Designing a minibinder against a RiboL-PSP-HEPN domain protein

The binder covers a mostly helical surface of its target, a RiboL-PSP-HEPN domain-containing protein from Alphaproteobacteria, where aromatic and charged side chains lie beside a loop near the chain's end. All structures and outcomes here are model predictions, and experiments might find otherwise.

Target sequence: MSDQPIIVAQLEYEGKELIHNDLISSAFNLKERIEKNMEKGERLGIGLDIMAAVTMTAFAFEAYLNFVGFKIIDDFEKYEREAGKKKRRRIMAALALKWDDEVRPFSTINRLISVRDAMAHGKPLYVKDEWEAVGTHNELEEQIRTYRKGIEERVTYDLLCEAYEDVEIIWRMMLKAGKIRYFDTLDGGSSGITFKSYA

Starting binder: DEEVELEFEFSKDGDTAKVSFRIDKGGELEIELDVEVDDEMRKLVRELKELEKLFKKYKDRNPRAQMRILEAVLEVLEELREIEEEK

Co-folded model of the target and the binder:
């Protein structure tokens, strides 16, 4: 219906792109899908979705650290490629926050990062195992079907839930300690179109 | 579920800011502003309009992010209240 002419224009855009928003939302969306499937008794693909969700949660935590680091540490670009624990300690020190690896929400992060690192290395694992079991044929088939070793044994729904919750708690702790407004953690920007000529 | 409408009024030194929020049945956030202030309140009111725009942007892409935007709205409202009270 619109018969707008074709024009040549100067387009301008200024904004910030804060990837932590997309990463944590991806984790949330996957977690919701997992939970819906579990409610319906659907098992197919849940393990893969859990692996993806745990991965996105770990990436979100790293992005949260980077955002806070850039916000509160002068010349943080010098440190953003540091090994993860060293970077985290630097940010915690700058915030005057104590990190206790033995209690939640902090203890979960070590497990989360360990699993992320294991998945990132992607080493093949060759498993040969034998054991005696008693049950109906169907029960024994289910036992074999659900047999897991290596990374798949470690990547569980319980880990996902704890990691998602604890990452979000630590995020809010960092924002509070750094006096960072929620407004500043969101994407934003401005744009404009300036007419030049008809095409 | 249902349409929600909230109205707030902030006053300091004879200046006023009246802010109305509406979340309709489709989950759209609408912010109406009646502002007669120049300084600190004006900045916060502008930020509320930016949050309204961002809320619309995320609806089709990331509905969960809309909750985070509402948290930021509440934050800005608290900041307006703090200015009014002059801690």
């Amino acid at each position: 219906m619109s018969d707008q002419p074709i024009i040549v224009a100067q387009l301008e855009y200024e904004g910030k792109e804060l990837i932590h928003n997309d990463l944590i939302s991806s984790a949330f969306n996957l977690k919701e899908r997992i939970e819906k499937n579990m409610e319906k008794g659907e098992r197919l693909g849940i393990g893969l979705d859990i692996m993806a969700a745990v991965t996105m949660t770990a990436f979100a935590f790293e992005a949260y650290l980077n955002f806070v680091g850039f916000k509160i540490i002068d010349d943080f670009e010098k440190y953003e490629r540091e090994a993860g624990k060293k970077k985290r300690r630097r940010i915690m020190a700058a915030l005057a926050l104590k990190w206790d690896d033995e209690v939640r929400p902090f203890s979960t992060i070590n497990r989360l990062i360990s699993v992320r690192d294991a998945m990132a290395h992607g080493k093949p694992l060759y498993v040969k195992d034998e054991w005696e079991a008693v049950g109906t044929h169907n029960e024994l088939e289910e036992q074999i079907r659900t047999y897991r070793k290596g990374i798949e044994e470690r990547v569980t729904y319980d880990l996902l839930c704890e990691a998602y919750e604890d990452v979000e708690i630590i995020w809010r702790m960092m924002l509070k300690a750094g006096k960072i407004r929620y407004f500043d953690t969101l994407d934003g920007g401005s744009s404009g179109i300036t007419f030049k000529s008809y095409a | 579920d249902e349409e929600v409408e909230l109205e707030f009024e902030f006053s300091k030194d004879g200046d006023t800011a009246k802010v109305s929020f509406r979340i309709d049945k489709g989950g759209e956030l609408e912010i109406e502003l009646d502002v007669e202030v120049d300084d600190e309140m004006r900045k916060l009111v502008r930020e509320l309009k930016e949050l309204e725009k961002l809320f619309k942007k995320y609806k089709d892409r990331n509905p969960r992010a809309q909750m985070r935007i509402l948290e930021a709205v509440l934050e800005v409202l608290e900041e307006l209240r703090e200015i009014e009270e002059e801690k």

The 87-residue binder faces the target with two helices. Each mutant is made from, and compared with, the best design so far, called the working design.

Mutant 1. What follows from isoleucine in place of Glu71 and aspartate in place of Glu79? These glutamates on the binder's second helix form salt bridges with target Arg172 and Arg181, respectively. Prediction: The pair is expected to hurt binding and is set aside. No reliable bound pose emerges. Isoleucine removes a charge and aspartate shortens a side chain, so either bridge could suffer.

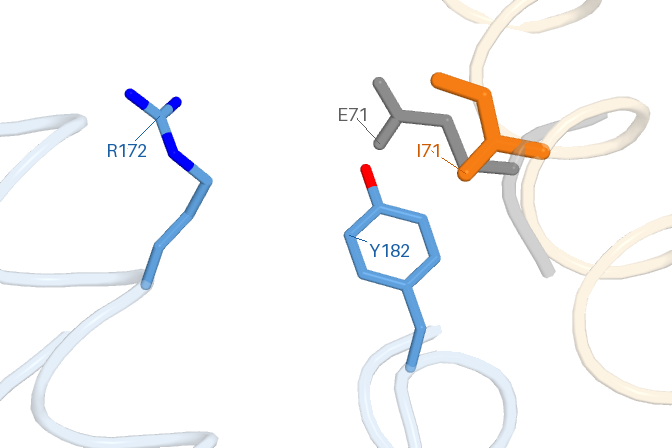
Isoleucine in place of Glu71, near target Arg172 and Tyr182, with the old side chain gray, the new one orange and target residues blue. Each close-up shows one of several predicted models, with close polar atoms joined by dashes; only those that persist from model to model count as bonds in the text.

Mutant 2. How does the binder fare with leucine in place of Glu71 and arginine in place of Ala72? Glu71 pairs with target Arg172, and Ala72 rests against target Tyr182. Prediction: Binding is predicted to be greatly impaired, and neither mutation is kept. The placement is uncertain. Losing an acid while adding a bulky positive residue may suit this arginine-bearing patch poorly.

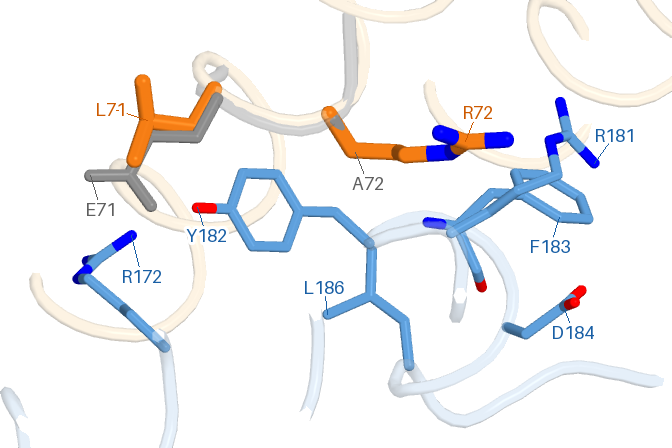
Leucine and arginine in place of Glu71 and Ala72, overlaid on the earlier pose near target Arg172, Arg181 and Tyr182.

Mutant 3. What about tyrosine in place of Glu47? This first-helix residue forms a salt bridge with target Arg181 and lies against target Phe183. Prediction: Tyrosine is expected to hurt badly, so Glu47 stays. With no dependable pose, the cause can only be inferred: a neutral ring cannot replace the charge pairing and may be too large.

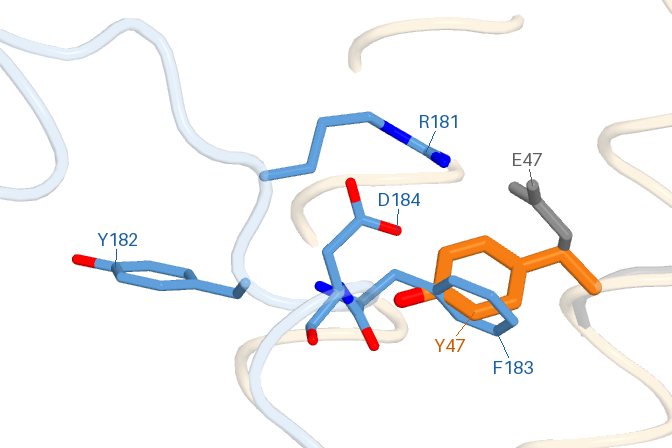
Tyrosine in place of Glu47, overlaid on the earlier pose near target Arg181 and Phe183.

Mutant 4. What comes of isoleucine in place of Glu47, lysine in place of Leu54, histidine in place of Tyr58 and glutamine in place of Glu71? The glutamates pair with target Arg181 and Arg172. Leu54 touches target Leu186 and Asp187, and Tyr58 hydrogen-bonds to that aspartate. Prediction: The set is predicted to impair binding severely and is dropped. Its pose is unresolved. Both acids are lost and a hydrophobic contact residue becomes charged, so blame cannot be assigned.

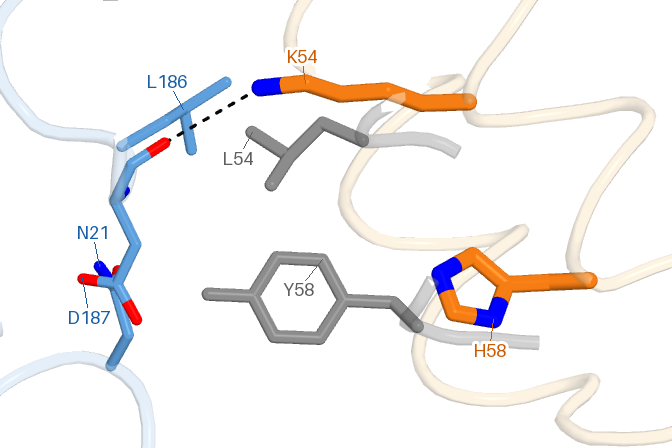
Lysine and histidine in place of Leu54 and Tyr58, near target Leu186 and Asp187.

Mutant 5. What happens with tryptophan in place of Glu47, asparagine in place of Arg61, methionine in place of Ile69 and alanine in place of Val76? Glu47 meets target Arg181 and Phe183, while Arg61 has no stable contact. Ile69 and Val76 just graze target Leu186 and Arg181, respectively. Prediction: The working design stands, as these mutations are expected to hurt greatly. No trustworthy pose results. Losing Glu47 is a plausible cause, given mutant 3, though the other mutations may contribute.

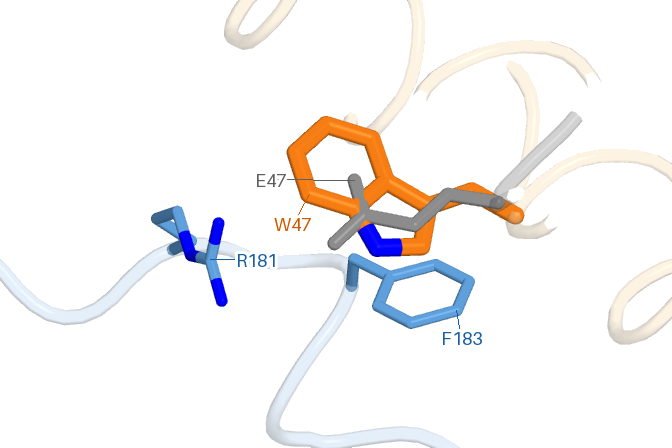
Tryptophan in place of Glu47, near target Arg181 and Phe183.

Mutant 6. What does aspartate in place of Glu79 do alone? The binder's glutamate pairs with target Arg181. Prediction: It is predicted to impair binding and is discarded. The complex cannot be modelled with confidence. Since the charge is unchanged, reach probably matters, and this mutation could be enough to explain mutant 1.

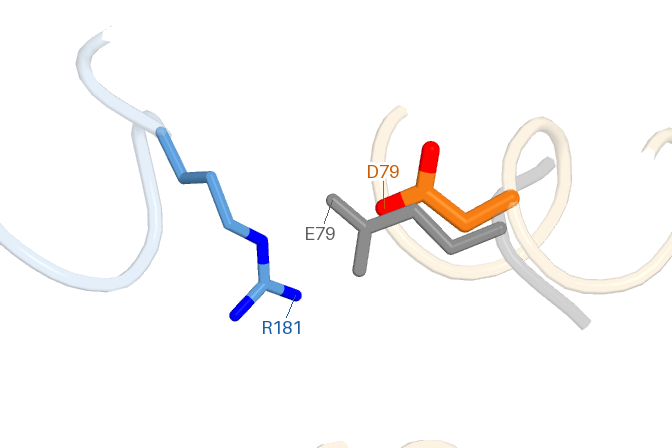
Aspartate in place of Glu79, beside target Arg181.

Mutant 7. How about lysine in place of Glu75? This second-helix residue lies against target Arg181 and Tyr182 and hydrogen-bonds to the target backbone at Tyr182 and Phe183. Prediction: Lysine is expected to hurt and is not retained. The binding geometry is unclear. Lysine's tip cannot accept backbone hydrogen bonds, and its charge may repel Arg181.

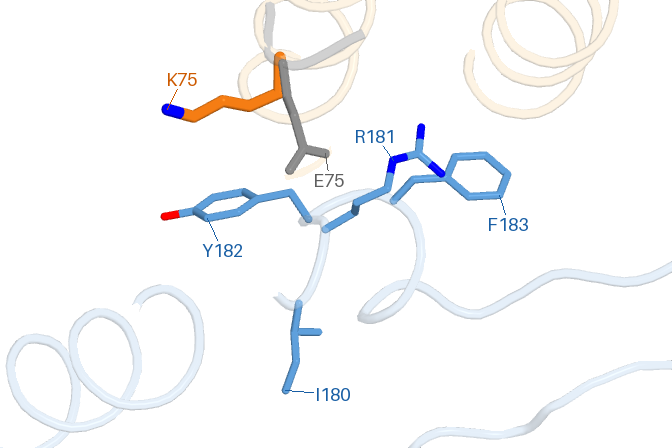
Lysine in place of Glu75, near target Arg181, Tyr182 and Phe183.

Mutant 8. What is the effect of leucine in place of Arg64? Early in the binder's second helix, this arginine leans on target Phe28. Prediction: Leucine is predicted to improve binding and enters the working design. It touches target Ile24 as well as Phe28. A branched hydrocarbon likely suits this hydrophobic patch better than a long, charged side chain.

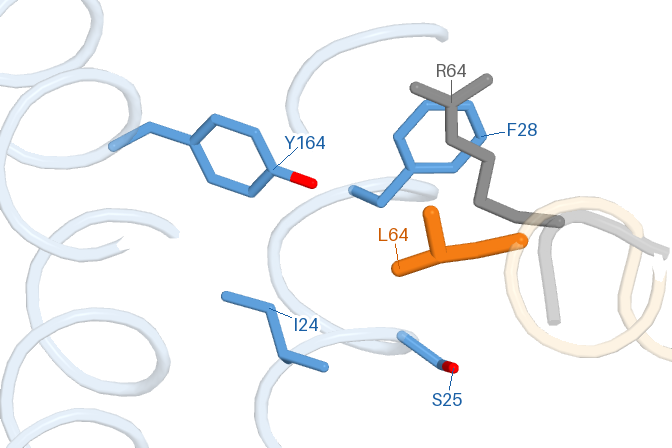
Leucine in place of Arg64, near target Ile24 and Phe28.

Mutant 9. What results from arginine in place of Ala65 and glutamine in place of Glu75? Ala65 only brushes target Ser25. Glu75 contacts target Arg181 and Tyr182 and bonds to the backbone of Tyr182 and Phe183. Prediction: Together they are expected to help, and both are carried forward. Arg65 lies against target Asn21 and forms salt bridges with target Asp22 and Asp187. Gln75 keeps only the Tyr182 contacts, including the backbone bond, and binder Glu71 now touches that tyrosine too. The new bridges may drive the gain, but neither mutation is tested alone.

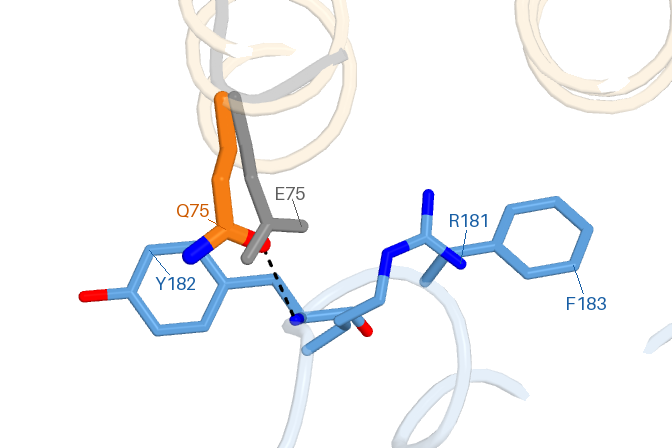
Glutamine in place of Glu75, near target Arg181, Tyr182 and Phe183.

Mutant 10. What about serine in place of Glu2, aspartate in place of Asn62, arginine in place of Pro63 and isoleucine in place of Val76? Glu2 has no lasting target contact, and loop residue Asn62 hydrogen-bonds to target Ser25. Pro63 rests on target Phe28, and Val76 skims target Arg181. Prediction: This combination is predicted to improve binding and becomes the working design. Arg63 keeps the Phe28 contact and adds a salt bridge to target Glu32, Ile76 reaches target Phe183, and binder Arg65 gains a backbone hydrogen bond to target Asn21. Asp62 still bonds to Ser25, while Ser2 stays uninvolved. The added contacts may outweigh Asp62's nearness to the like-charged target Asp22.

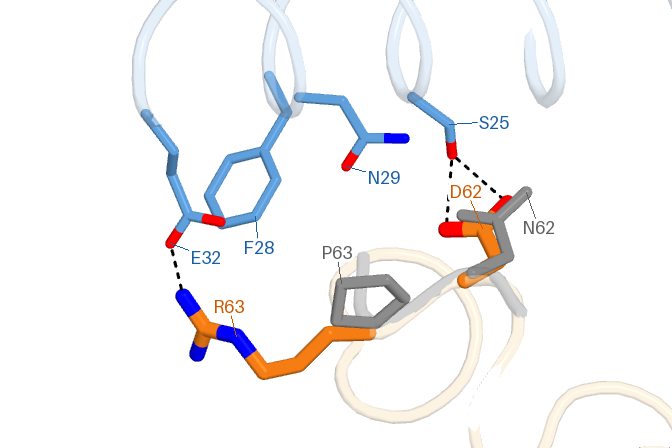
Arginine and aspartate in place of Pro63 and Asn62, near target Ser25, Phe28 and Glu32.

Mutant 11. What follows from methionine in place of Glu47, glutamine in place of Glu50, phenylalanine in place of Leu64 and glutamate in place of Arg68? Both glutamates touch target Phe183, Glu47 also pairs with target Arg181, and Leu64 covers target Ile24 and Phe28. Arg68 hydrogen-bonds to target Tyr64 and pairs with target Glu168, though close to the positive target Arg172. Prediction: These mutations are expected to hurt, and the set is rejected. Met47, Gln50 and Phe64 keep the packing, with Phe64 adding target Ser25, but Glu68 merely grazes target Tyr182 and Leu186. Binder Tyr58 gains a hydrogen bond to target Asp187, while binder Ile69 leaves Leu186. The lost polar contacts at positions 47 and 68 are the likeliest cost.

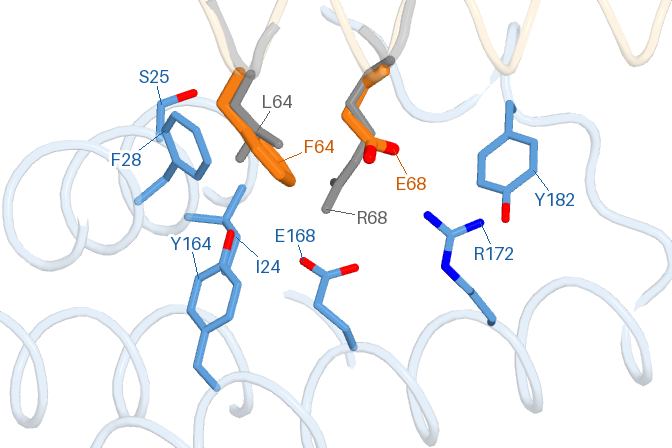
Glutamate and phenylalanine in place of Arg68 and Leu64, near target Ile24, Phe28 and Glu168.

Mutant 12. What does arginine in place of Lys53 do? This first-helix lysine has no consistent target contact. Prediction: Binding is expected to stay about the same, so Lys53 remains. Arg53 brushes target Gly189, and binder Leu54 loses contact with target Leu186. Exchanging similar charges at the interface's edge apparently matters little.

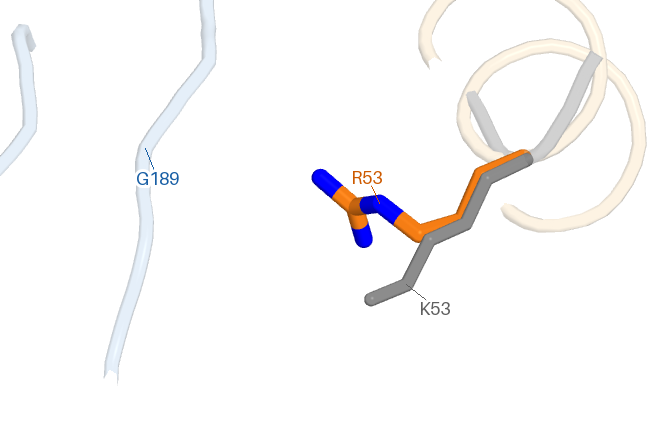
Arginine in place of Lys53, near target Gly189.

Mutant 13. How does aspartate in place of Gly26 fare? The glycine sits in a binder loop without regular target contact. Prediction: No clear effect on binding is predicted, and the working design is unchanged. Asp26 is also clear of the target, which probably explains the result.

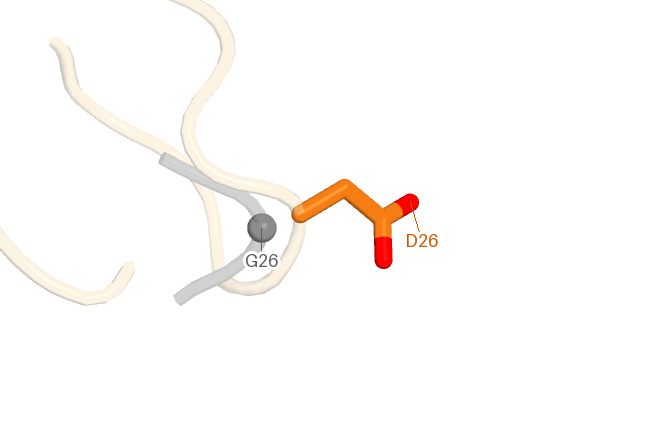
Aspartate in place of Gly26, with no target residue close enough to draw.

Mutant 14. What comes of proline in place of Thr16, threonine in place of Ser20 and glutamine in place of Glu50? Thr16 and Ser20, on the binder's second strand, make no sustained target contact. Glu50 lies against target Phe183. Prediction: The trio is expected to help and joins the working design. Gln50 still touches Phe183, and the strand residues remain outside the interface, so the contacts do not explain the gain.

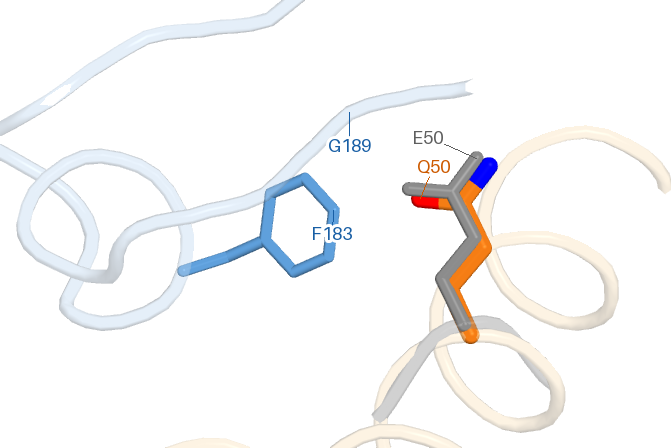
Glutamine in place of Glu50, near target Phe183 and Gly189.

Mutant 15. What happens with threonine in place of Leu64 and serine in place of Arg68? Leu64 sits on target Ile24 and Phe28, and Arg68 bonds to target Tyr64 and Glu168. Prediction: The pair is predicted to impair binding sharply and is not adopted. Thr64 touches only target Ser25, and Ser68 hardly reaches target Tyr182 and Leu186. Binder Arg65 loses its backbone bond to target Asn21, and binder Gln75 its packing on Tyr182. Both replacements seem too short to reach the former partners.

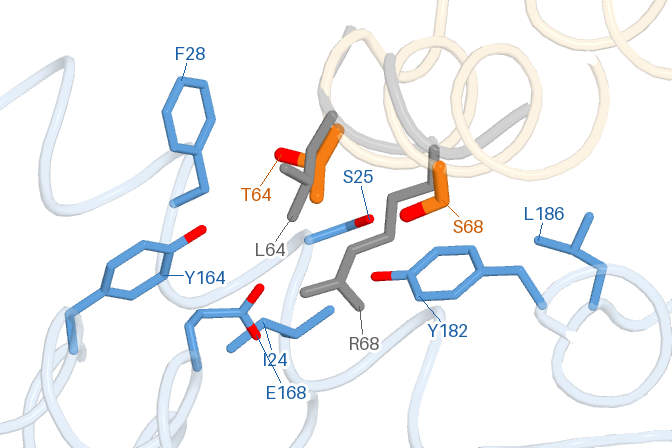
Threonine and serine in place of Leu64 and Arg68, near target Ile24, Ser25, Phe28 and Glu168.

The best design overall is mutant 14, which also carries the mutations of mutants 8, 9 and 10. It is predicted to bind far better than the starting binder, with a confidently modelled interface.

Final binder: DSEVELEFEFSKDGDPAKVTFRIDKGGELEIELDVEVDDEMRKLVRELKQLEKLFKKYKDRDRLRQMRILEAVLQILEELREIEEEK

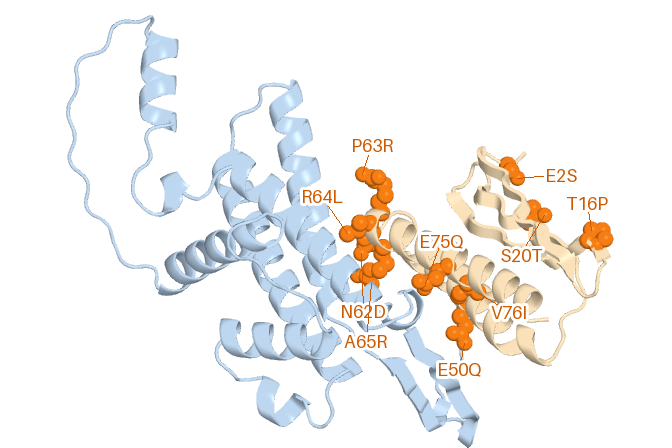
The final complex, with the target pale blue, the binder pale orange and side chains that differ from the start as orange spheres.

What does this target want from a binder? Facing target Arg181, the predictions favor glutamate at binder positions 47 and 79, each supported by a single mutation. They also favor keeping Glu71 opposite target Arg172 and Arg68 opposite target Tyr64 and Glu168, although these are only altered in combinations.

On target Ile24 and Phe28, the predictions favor leucine at binder position 64, the one gain traced to a single mutation. Arginines at 63 and 65, reaching target Glu32, Asp22 and Asp187, belong to favored combinations. Around target Tyr182, Phe183 and Leu186, the best design offers a small Ala72, hydrophobic Leu51, Leu54 and Ile76, and a hydrogen-bonding Gln75.

The predictions argue against an aromatic ring at binder position 47, a shorter acid at 79, lysine at 75, and small polar residues at 64 and 68 together.